The starting design was a 73-residue minibinder, modelled with two helices lying against a DUF4325 domain-containing protein from Oceanospirillaceae.

Target sequence: MKTYKMQEIFGIVCGDGTKALTFLKDCVLPSLQEKNSTVFDFEGVRVLSSSFSNALFGNLIINEGKSALTQIRFVNTSSLVQSEIKSGITLGLSKHSMKWHSEAITA

Starting binder: SEELIKMVREKRSFYKEWFQKKIEVIEERYRENEREGGDEEKEEENIEEAMRVLRMWDFIDRFFNSLLILLEN

In silico complex, binder last:
């Protein structure tokens, strides 16, 4: 099991989508590919931006698929933080679905 | 042109640094409020300001990314 203390990595206000994408690529995806459970610990984090959540959690879903959600957990999240996480996951699921629709229409 | 694309990338980097500095100021306000006992009114003000800054950063970032896509095609 791999636990990421998000406040220590990104700060109280998580706004940098580029940093989030680098973290996904360098740390999160390799850990998931090794079949490790992953915990995102948001203790001390007050706010996430849409760019951050889309970059990290949206792209996580696009790359690993919906089944990755069985390997991850989110803890110590405020309602504001939870809302942004869900928004990012929803966008990732939507992009996967739109990819399917687009390919079906143009095929 | 490559020169125009380079200028747009430099502007994007400039605004990213500017927003990062704005966030650092807000994060210090959060830390100060925590040290002073956690005033709820101040906490709400800090959250509102952080959200305004983040929404502006999201908008500017989307603008530059769209512009770069246009220029690179």
């Amino acid at each position: 099991m791999k636990t990421y203390k998000m406040q220590e990595i990104f700060g109280i206000v998580c706004g940098d989508g580029t940093k989030a994408l680098t973290f996904l690529k360098d740390c999160v995806l390799p850990s998931l590919q090794e079949k490790n459970s992953t915990v995102f610990d948001f203790e001390g984090v007050r706010v996430l931006s849409s760019s951050f959540s889309n970059a990290l959690f949206g792209n996580l879903i696009i790359n690993e698929g919906k089944s990755a959600l069985t390997q991850i957990r989110f803890v110590n999240t405020s309602s504001l933080v939870q809302s942004e996480i869900k928004s990012g996951i929803t966008l990732g699921l939507s992009k996967h679905s739109m990819k399917w629709h687009s390919e079906a229409i143009t095929a | 042109s490559e020169e125009l694309i380079k200028m747009v990338r430099e502007k994007r980097s400039f605004y990213k640094e500017w927003f990062q500095k704005k966030i650092e100021v807000i994060e210090e306000r959060y830390r100060e409020n925590e040290r002073e006992g956690g005033d709820e009114e101040k906490e709400e003000e800090n959250i509102e300001e952080a959200m305004r800054v983040l929404r502006m950063w999201d908008f500017i970032d989307r603008f530059f990314n769209s512009l770069l896509i246009l220029l690179e095609n």

Every structure and change in binding described here was computed from predicted interfaces, and none was measured.

The binder sat mainly on two target loops, one running from Gly11 to Asp16 and the other from Arg46 to Ser49. From its first helix, Ile23, Glu27 and Tyr30 gathered around the target's Val13, joined by Ala50 and Leu54 from the second. Binder Lys16, Gln20 and Trp57 met target Asp16, binder Glu34 and Glu43 paired with target Arg46, and binder Asp58 hydrogen-bonded to target Ser50 and Ser51.

Each round put one mutation into the reference, meaning the best binder up to that point.

## Round 1: position 54

Binding was evaluated for leucine 54 to phenylalanine, and the prediction was far weaker than for the starting design. The leucine, on the second helix, had packed against target Val13, Val47 and Ser49, bridging the two loops. The mutant could not be docked with confidence, so there were no new contacts to inspect. A rigid ring may simply not fit that space.

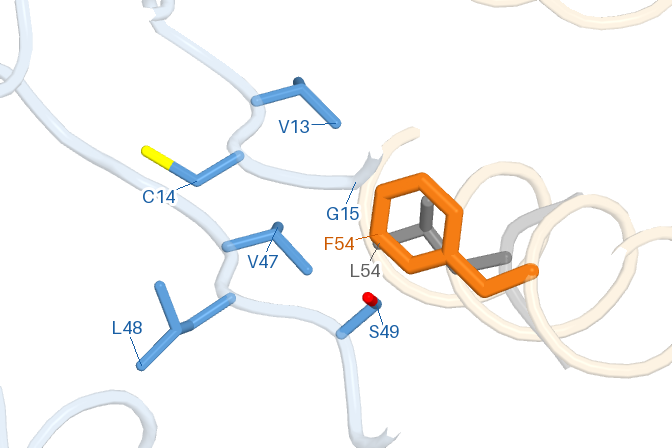
Leucine 54 to phenylalanine near target Val13, Val47 and Ser49, with the old side chain gray, the new one orange and target residues blue. These views use one predicted model apiece and draw its polar contacts as dashes; the text follows the consensus of the predictions, so the two can differ.

## Round 2: position 16

Lysine 16 to arginine appeared to help predicted binding. On the first helix, arginine kept the lysine's salt bridge to target Asp16 and also lay against target Thr18. Its broad, flat guanidinium group probably let it serve both residues at once. This variant became the reference.

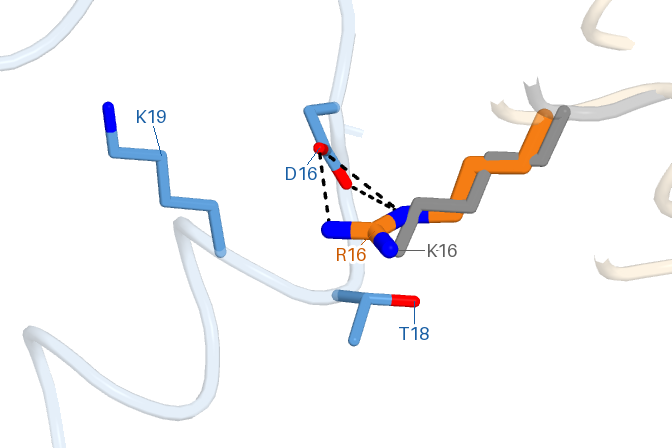
Lysine 16 to arginine, with target Asp16, Thr18 and Lys19.

## Round 3: position 58

With aspartate 58 mutated to glycine, modelled binding was weaker than for the reference. The aspartate had hydrogen-bonded to the backbone of target Ser50 and Ser51 and to the Ser51 side chain, whereas glycine only grazed Ser51. Elsewhere, binder Ile47 gained contact with target Val47, and binder Ala50 lost target Val13. The serines begin a helix, where free backbone NH groups suit a carboxylate, so losing that partner was the likely cost.

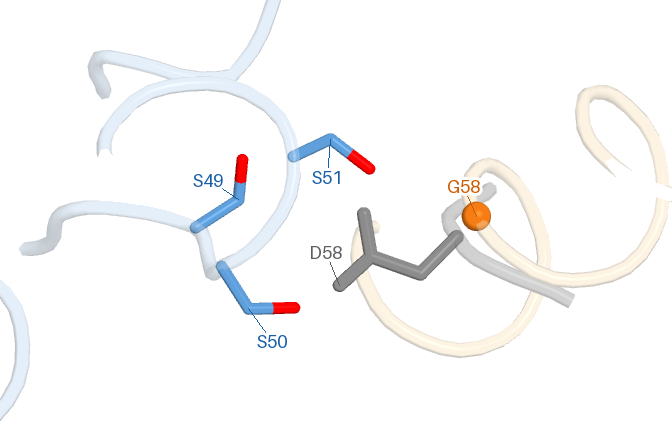
Aspartate 58 to glycine, with target Ser49, Ser50 and Ser51.

## Round 4: position 54

Mutating leucine 54 to asparagine was expected to reduce binding sharply. As with phenylalanine, no reliable pose emerged. Asparagine is close to leucine in size, but its polar amide is a poor partner for target Val13 and Val47. Together, the two variants suggested that this site needs both the shape and the hydrophobicity of leucine.

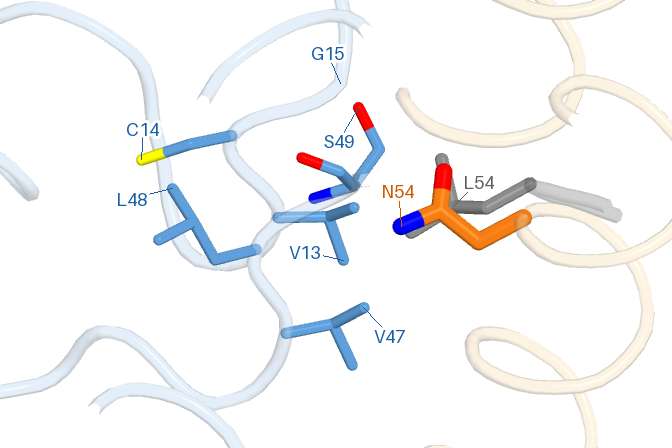
Leucine 54 to asparagine, with target Val13, Val47 and Ser49 among the residues drawn.

## Round 5: position 29

Set against the reference, arginine 29 to lysine was indistinguishable in predicted binding. Neither side chain made lasting contact with the target from this spot on the first helix, and the charge was unchanged. The reference kept its arginine.

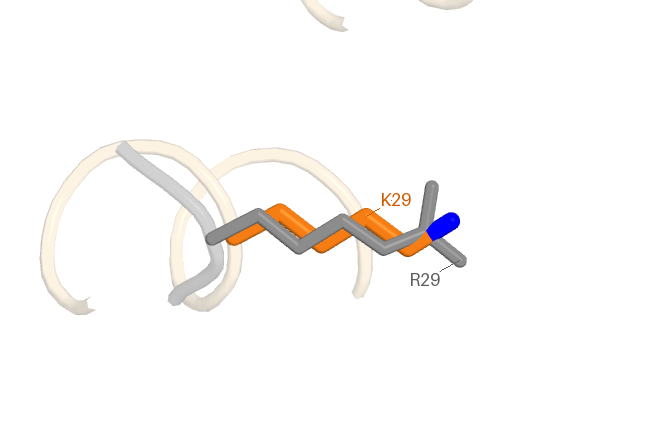
Arginine 29 to lysine, with no target residue close enough to draw.

## Round 6: position 51

Methionine 51 to tyrosine, when evaluated, hurt predicted binding. The methionine, on the second helix, had only brushed target Val47, while tyrosine packed against both Val47 and Leu80. The added contact therefore did not explain the result, though a stiff ring might have been awkward to accommodate there.

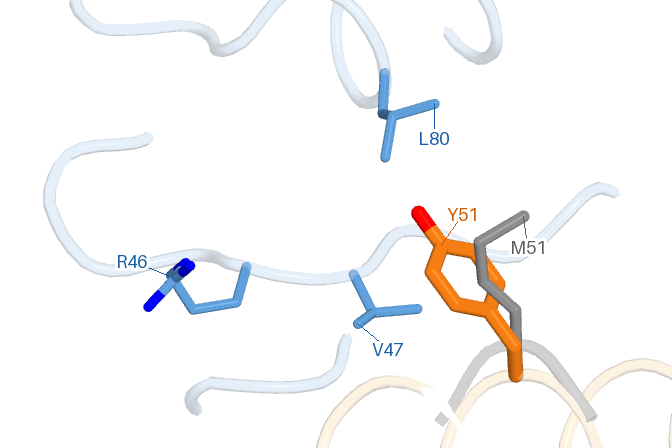
Methionine 51 to tyrosine, with target Arg46, Val47 and Leu80.

## Round 7: position 16

Arginine 16 to alanine seemed to weaken binding in the model. Alanine was too short to reach the target, and both the salt bridge to Asp16 and the packing on Thr18 disappeared. This supported the idea that a long, positive side chain was contributing here.

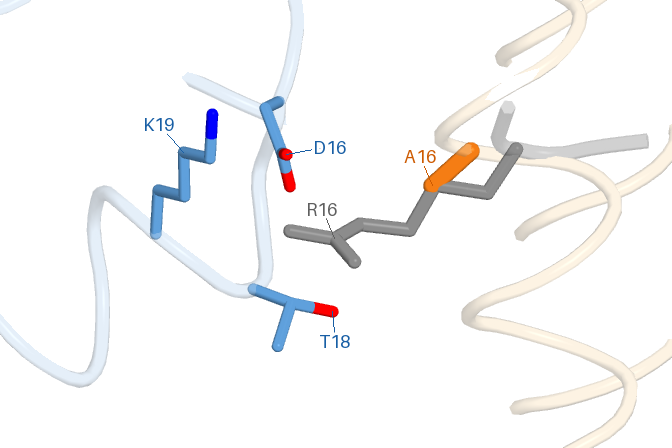
Arginine 16 to alanine, with target Asp16, Thr18 and Lys19.

## Round 8: position 16

With arginine 16 changed to glutamate, computed binding fell below the reference. Glutamate hydrogen-bonded to target Thr18, but it gave up the salt bridge and brought a negative charge near target Asp16. Reaching Thr18 was apparently not enough without the complementary charge, and Arg16 stayed.

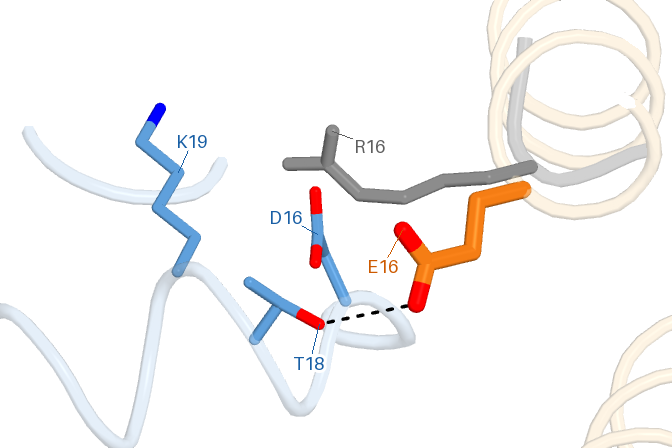
Arginine 16 to glutamate, with target Asp16, Thr18 and Lys19.

## Round 9: position 51

For methionine 51 to phenylalanine, binding was expected to drop far below the reference. Like tyrosine, the ring lay against target Val47 and Leu80, where methionine had made only a glancing contact with Val47. Both aromatics thus touched more of the target and fared worse. The contacts did not reveal why, or why phenylalanine cost more.

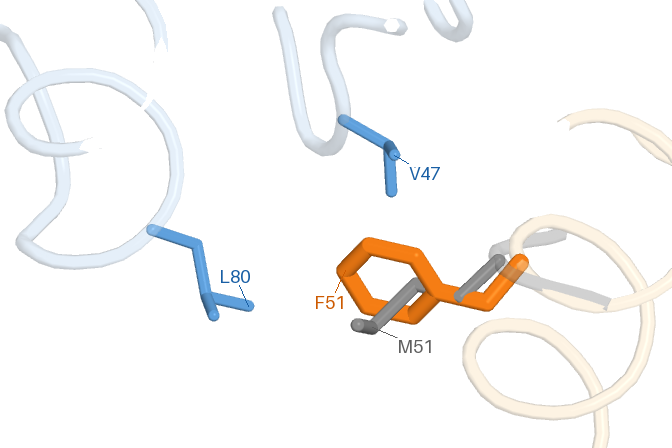
Methionine 51 to phenylalanine, with target Val47 and Leu80.

## Round 10: position 27

Compared with the reference, glutamate 27 to glycine was far inferior in predicted binding. From the first helix, the glutamate had lain along target Gly11, Ile12 and Val13 and hydrogen-bonded to the backbone of the last two. Without it, the model could not place the binder with confidence. Glycine removed those interactions and may also have loosened the helix.

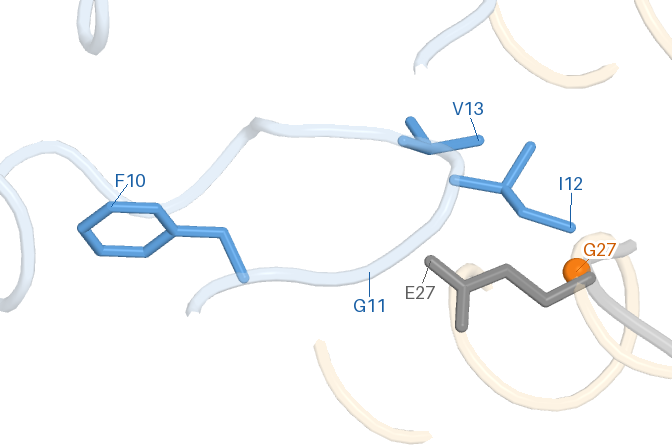
Glutamate 27 to glycine, with target Phe10, Gly11, Ile12 and Val13.

## Round 11: position 27

Evaluation of glutamate 27 to alanine gave a large loss of predicted binding. Alanine made only faint contact with target Ile12, and a new contact between binder Leu54 and target Leu48 did not compensate. Because alanine favors helices, the losses at this position were probably due mainly to the missing glutamate side chain and its hold on the loop backbone.

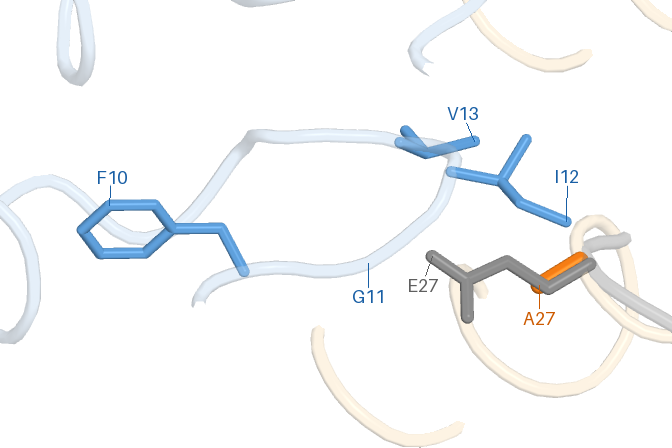
Glutamate 27 to alanine, with target Phe10, Gly11, Ile12 and Val13.

## Round 12: position 51

Methionine 51 to alanine looked detrimental to modelled binding. The light touch on target Val47 vanished, and nothing replaced it. With a small residue and two aromatics all falling short, methionine seemed to supply useful bulk while remaining flexible enough to fit.

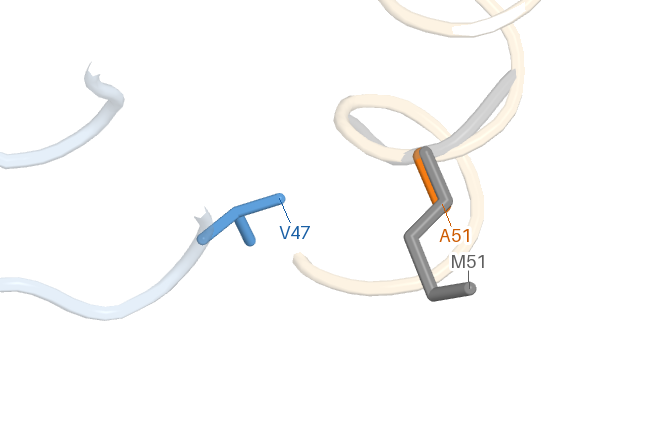
Methionine 51 to alanine, with target Val47.

## Round 13: position 31

With arginine 31 replaced by asparagine, predicted binding was about the same as for the reference. Both residues just skimmed target Ile12 from the first helix. Binder Met51 settled more closely on target Val47, to no evident benefit, and the mutation was not kept.

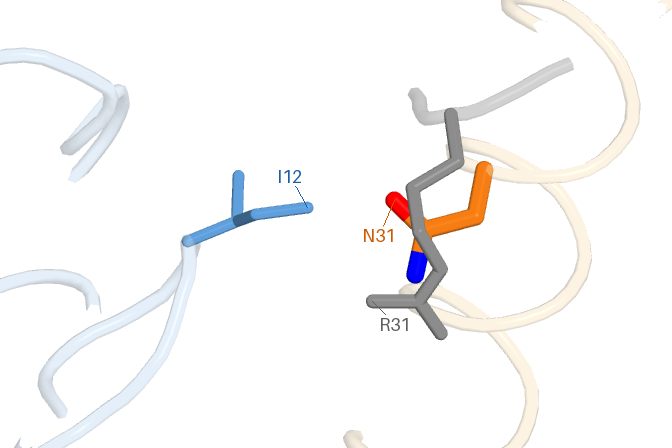
Arginine 31 to asparagine, with target Ile12.

## Round 14: position 30

Tyrosine 30 to phenylalanine was expected to increase binding over the reference. The ring, on the first helix, still packed against target Ile12, Val13 and Arg46, and binder Ile47 now rested on target Val47. The tyrosine hydroxyl had shown no hydrogen bond to the target, so removing it may have spared a polar group from burial and let the surfaces close up. This variant, carrying Arg16 and Phe30, became the reference.

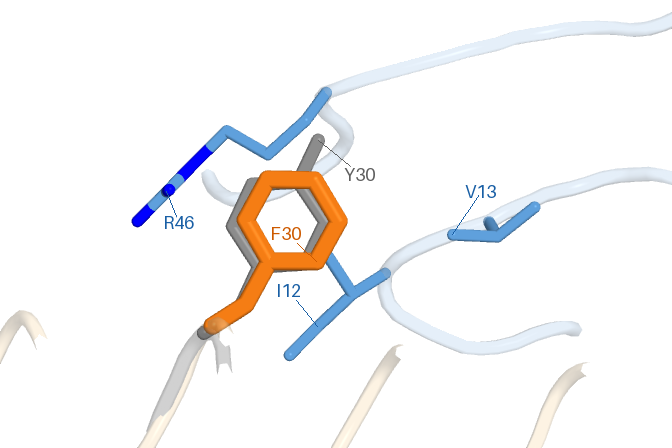
Tyrosine 30 to phenylalanine, with target Ile12, Val13 and Arg46.

## Round 15: position 40

The glutamate 40 to proline variant matched the reference in computed binding. Neither residue engaged the target. Proline usually disrupts helices, but this position lies near the start of the second helix, where it is more easily tolerated. The mutation was not carried forward.

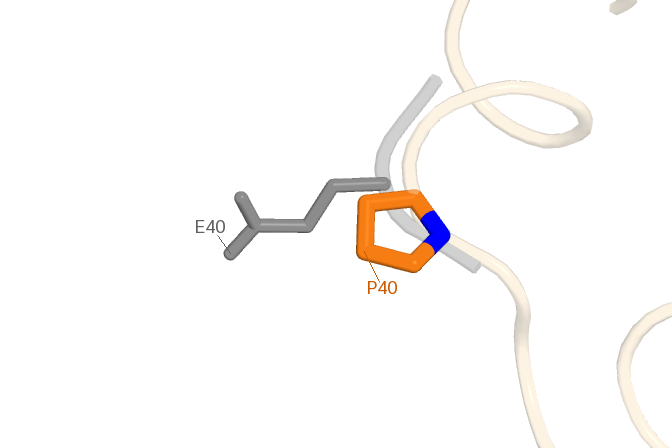
Glutamate 40 to proline, with no target residue near enough to show.

## Round 16: position 19

Phenylalanine 19 to methionine neither helped nor hurt predicted binding. Although it lay on the first helix between the interface residues Arg16 and Gln20, neither side chain held a contact with the target. Phe19 was retained.

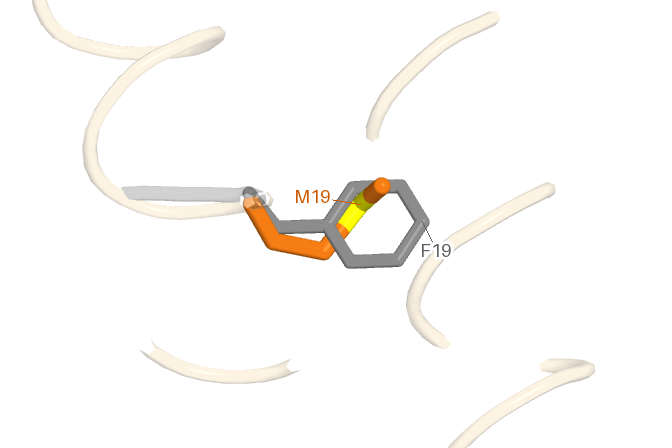
Phenylalanine 19 to methionine, with no target residue within drawing range.

## Round 17: position 23

Isoleucine 23 to leucine appeared to weaken predicted binding. Both isomers packed on target Val13 from the first helix, so the contacts alone did not account for the difference. Isoleucine branches closer to the backbone, which may have given a better fit against the valine. It stayed in the reference.

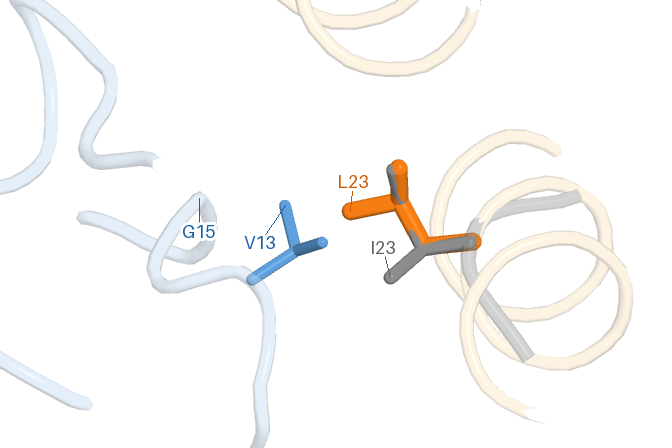
Isoleucine 23 to leucine, with target Val13 and Gly15.

## Round 18: position 72

With glutamate 72 mutated to arginine, modelled binding was essentially unchanged. This residue sat at the far end of the second helix and had no stable target contact in either form, so the reversed charge presumably had nothing to act on. The mutation was not adopted.

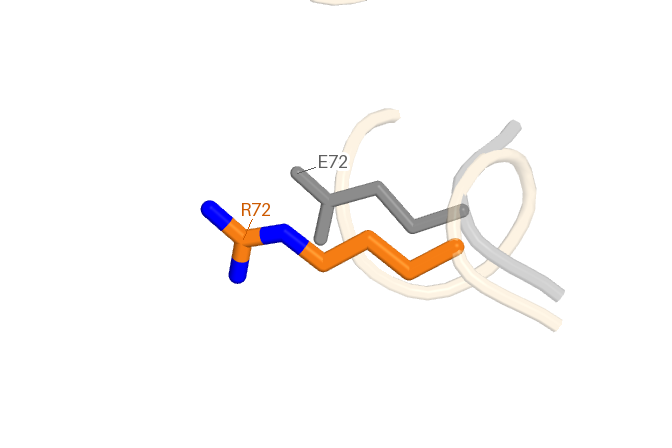
Glutamate 72 to arginine, with no target residue close enough to appear.

## Round 19: position 7

For methionine 7 to arginine, binding was expected to stay level with the reference. Early in the first helix, neither the hydrophobic nor the charged side chain made a persistent contact with the target. The reference remained as it was.

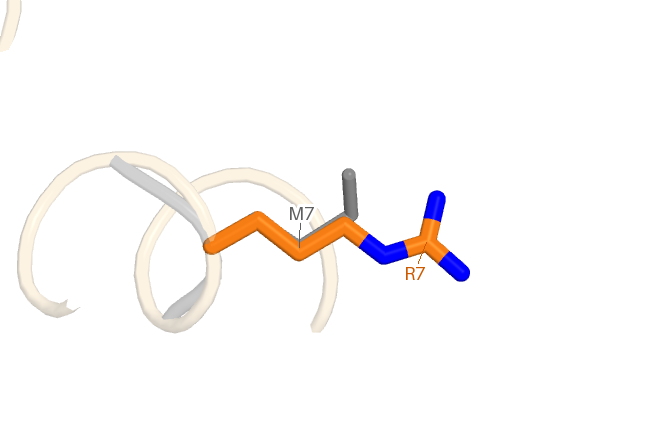
Methionine 7 to arginine, with no target residue near enough to draw.

## The final design and what the target wants

The best design was the one from round 14, combining lysine 16 to arginine with tyrosine 30 to phenylalanine. Its interface was modelled with confidence, and its predicted binding was far stronger than that of the starting design.

Final binder: SEELIKMVREKRSFYREWFQKKIEVIEERFRENEREGGDEEKEEENIEEAMRVLRMWDFIDRFFNSLLILLEN

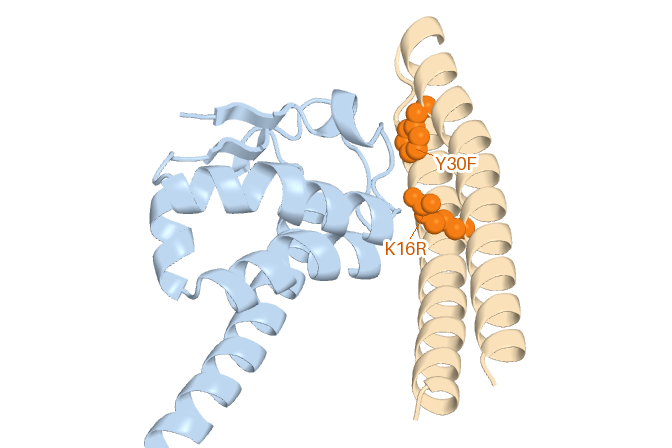
The final complex, with the target pale blue, the binder pale orange, and Arg16 and Phe30, the side chains that differ from the start, as orange spheres.

The predictions favored a closely fitted hydrophobic patch around target Val13 and Val47. On the binder, that meant leucine at 54, isoleucine rather than leucine at 23, and phenylalanine rather than tyrosine at 30. At 51, methionine, which rested on target Leu80 in the final model, was preferred to alanine and to either aromatic.

Around that patch, they favored polar side chains matched to specific partners: Glu27 for the backbone of target Ile12 and Val13, Asp58 for target Ser50 and Ser51, and Arg16 for target Asp16 and Thr18. Binder Gln20, Glu34, Glu43, Ile47, Ala50 and Trp57 also contacted the target but were never mutated, so their importance remained untested. The mutations at 7, 19, 29, 31, 40 and 72, outside the interface or at its edge, made little predicted difference.

The changes to avoid, on these predictions, were shortening the side chains at 16, 27 or 58, placing an acid opposite target Asp16, making 54 polar, and putting a ring at 51 or 54. Fit and chemical match appeared to matter more than simply touching more of the target.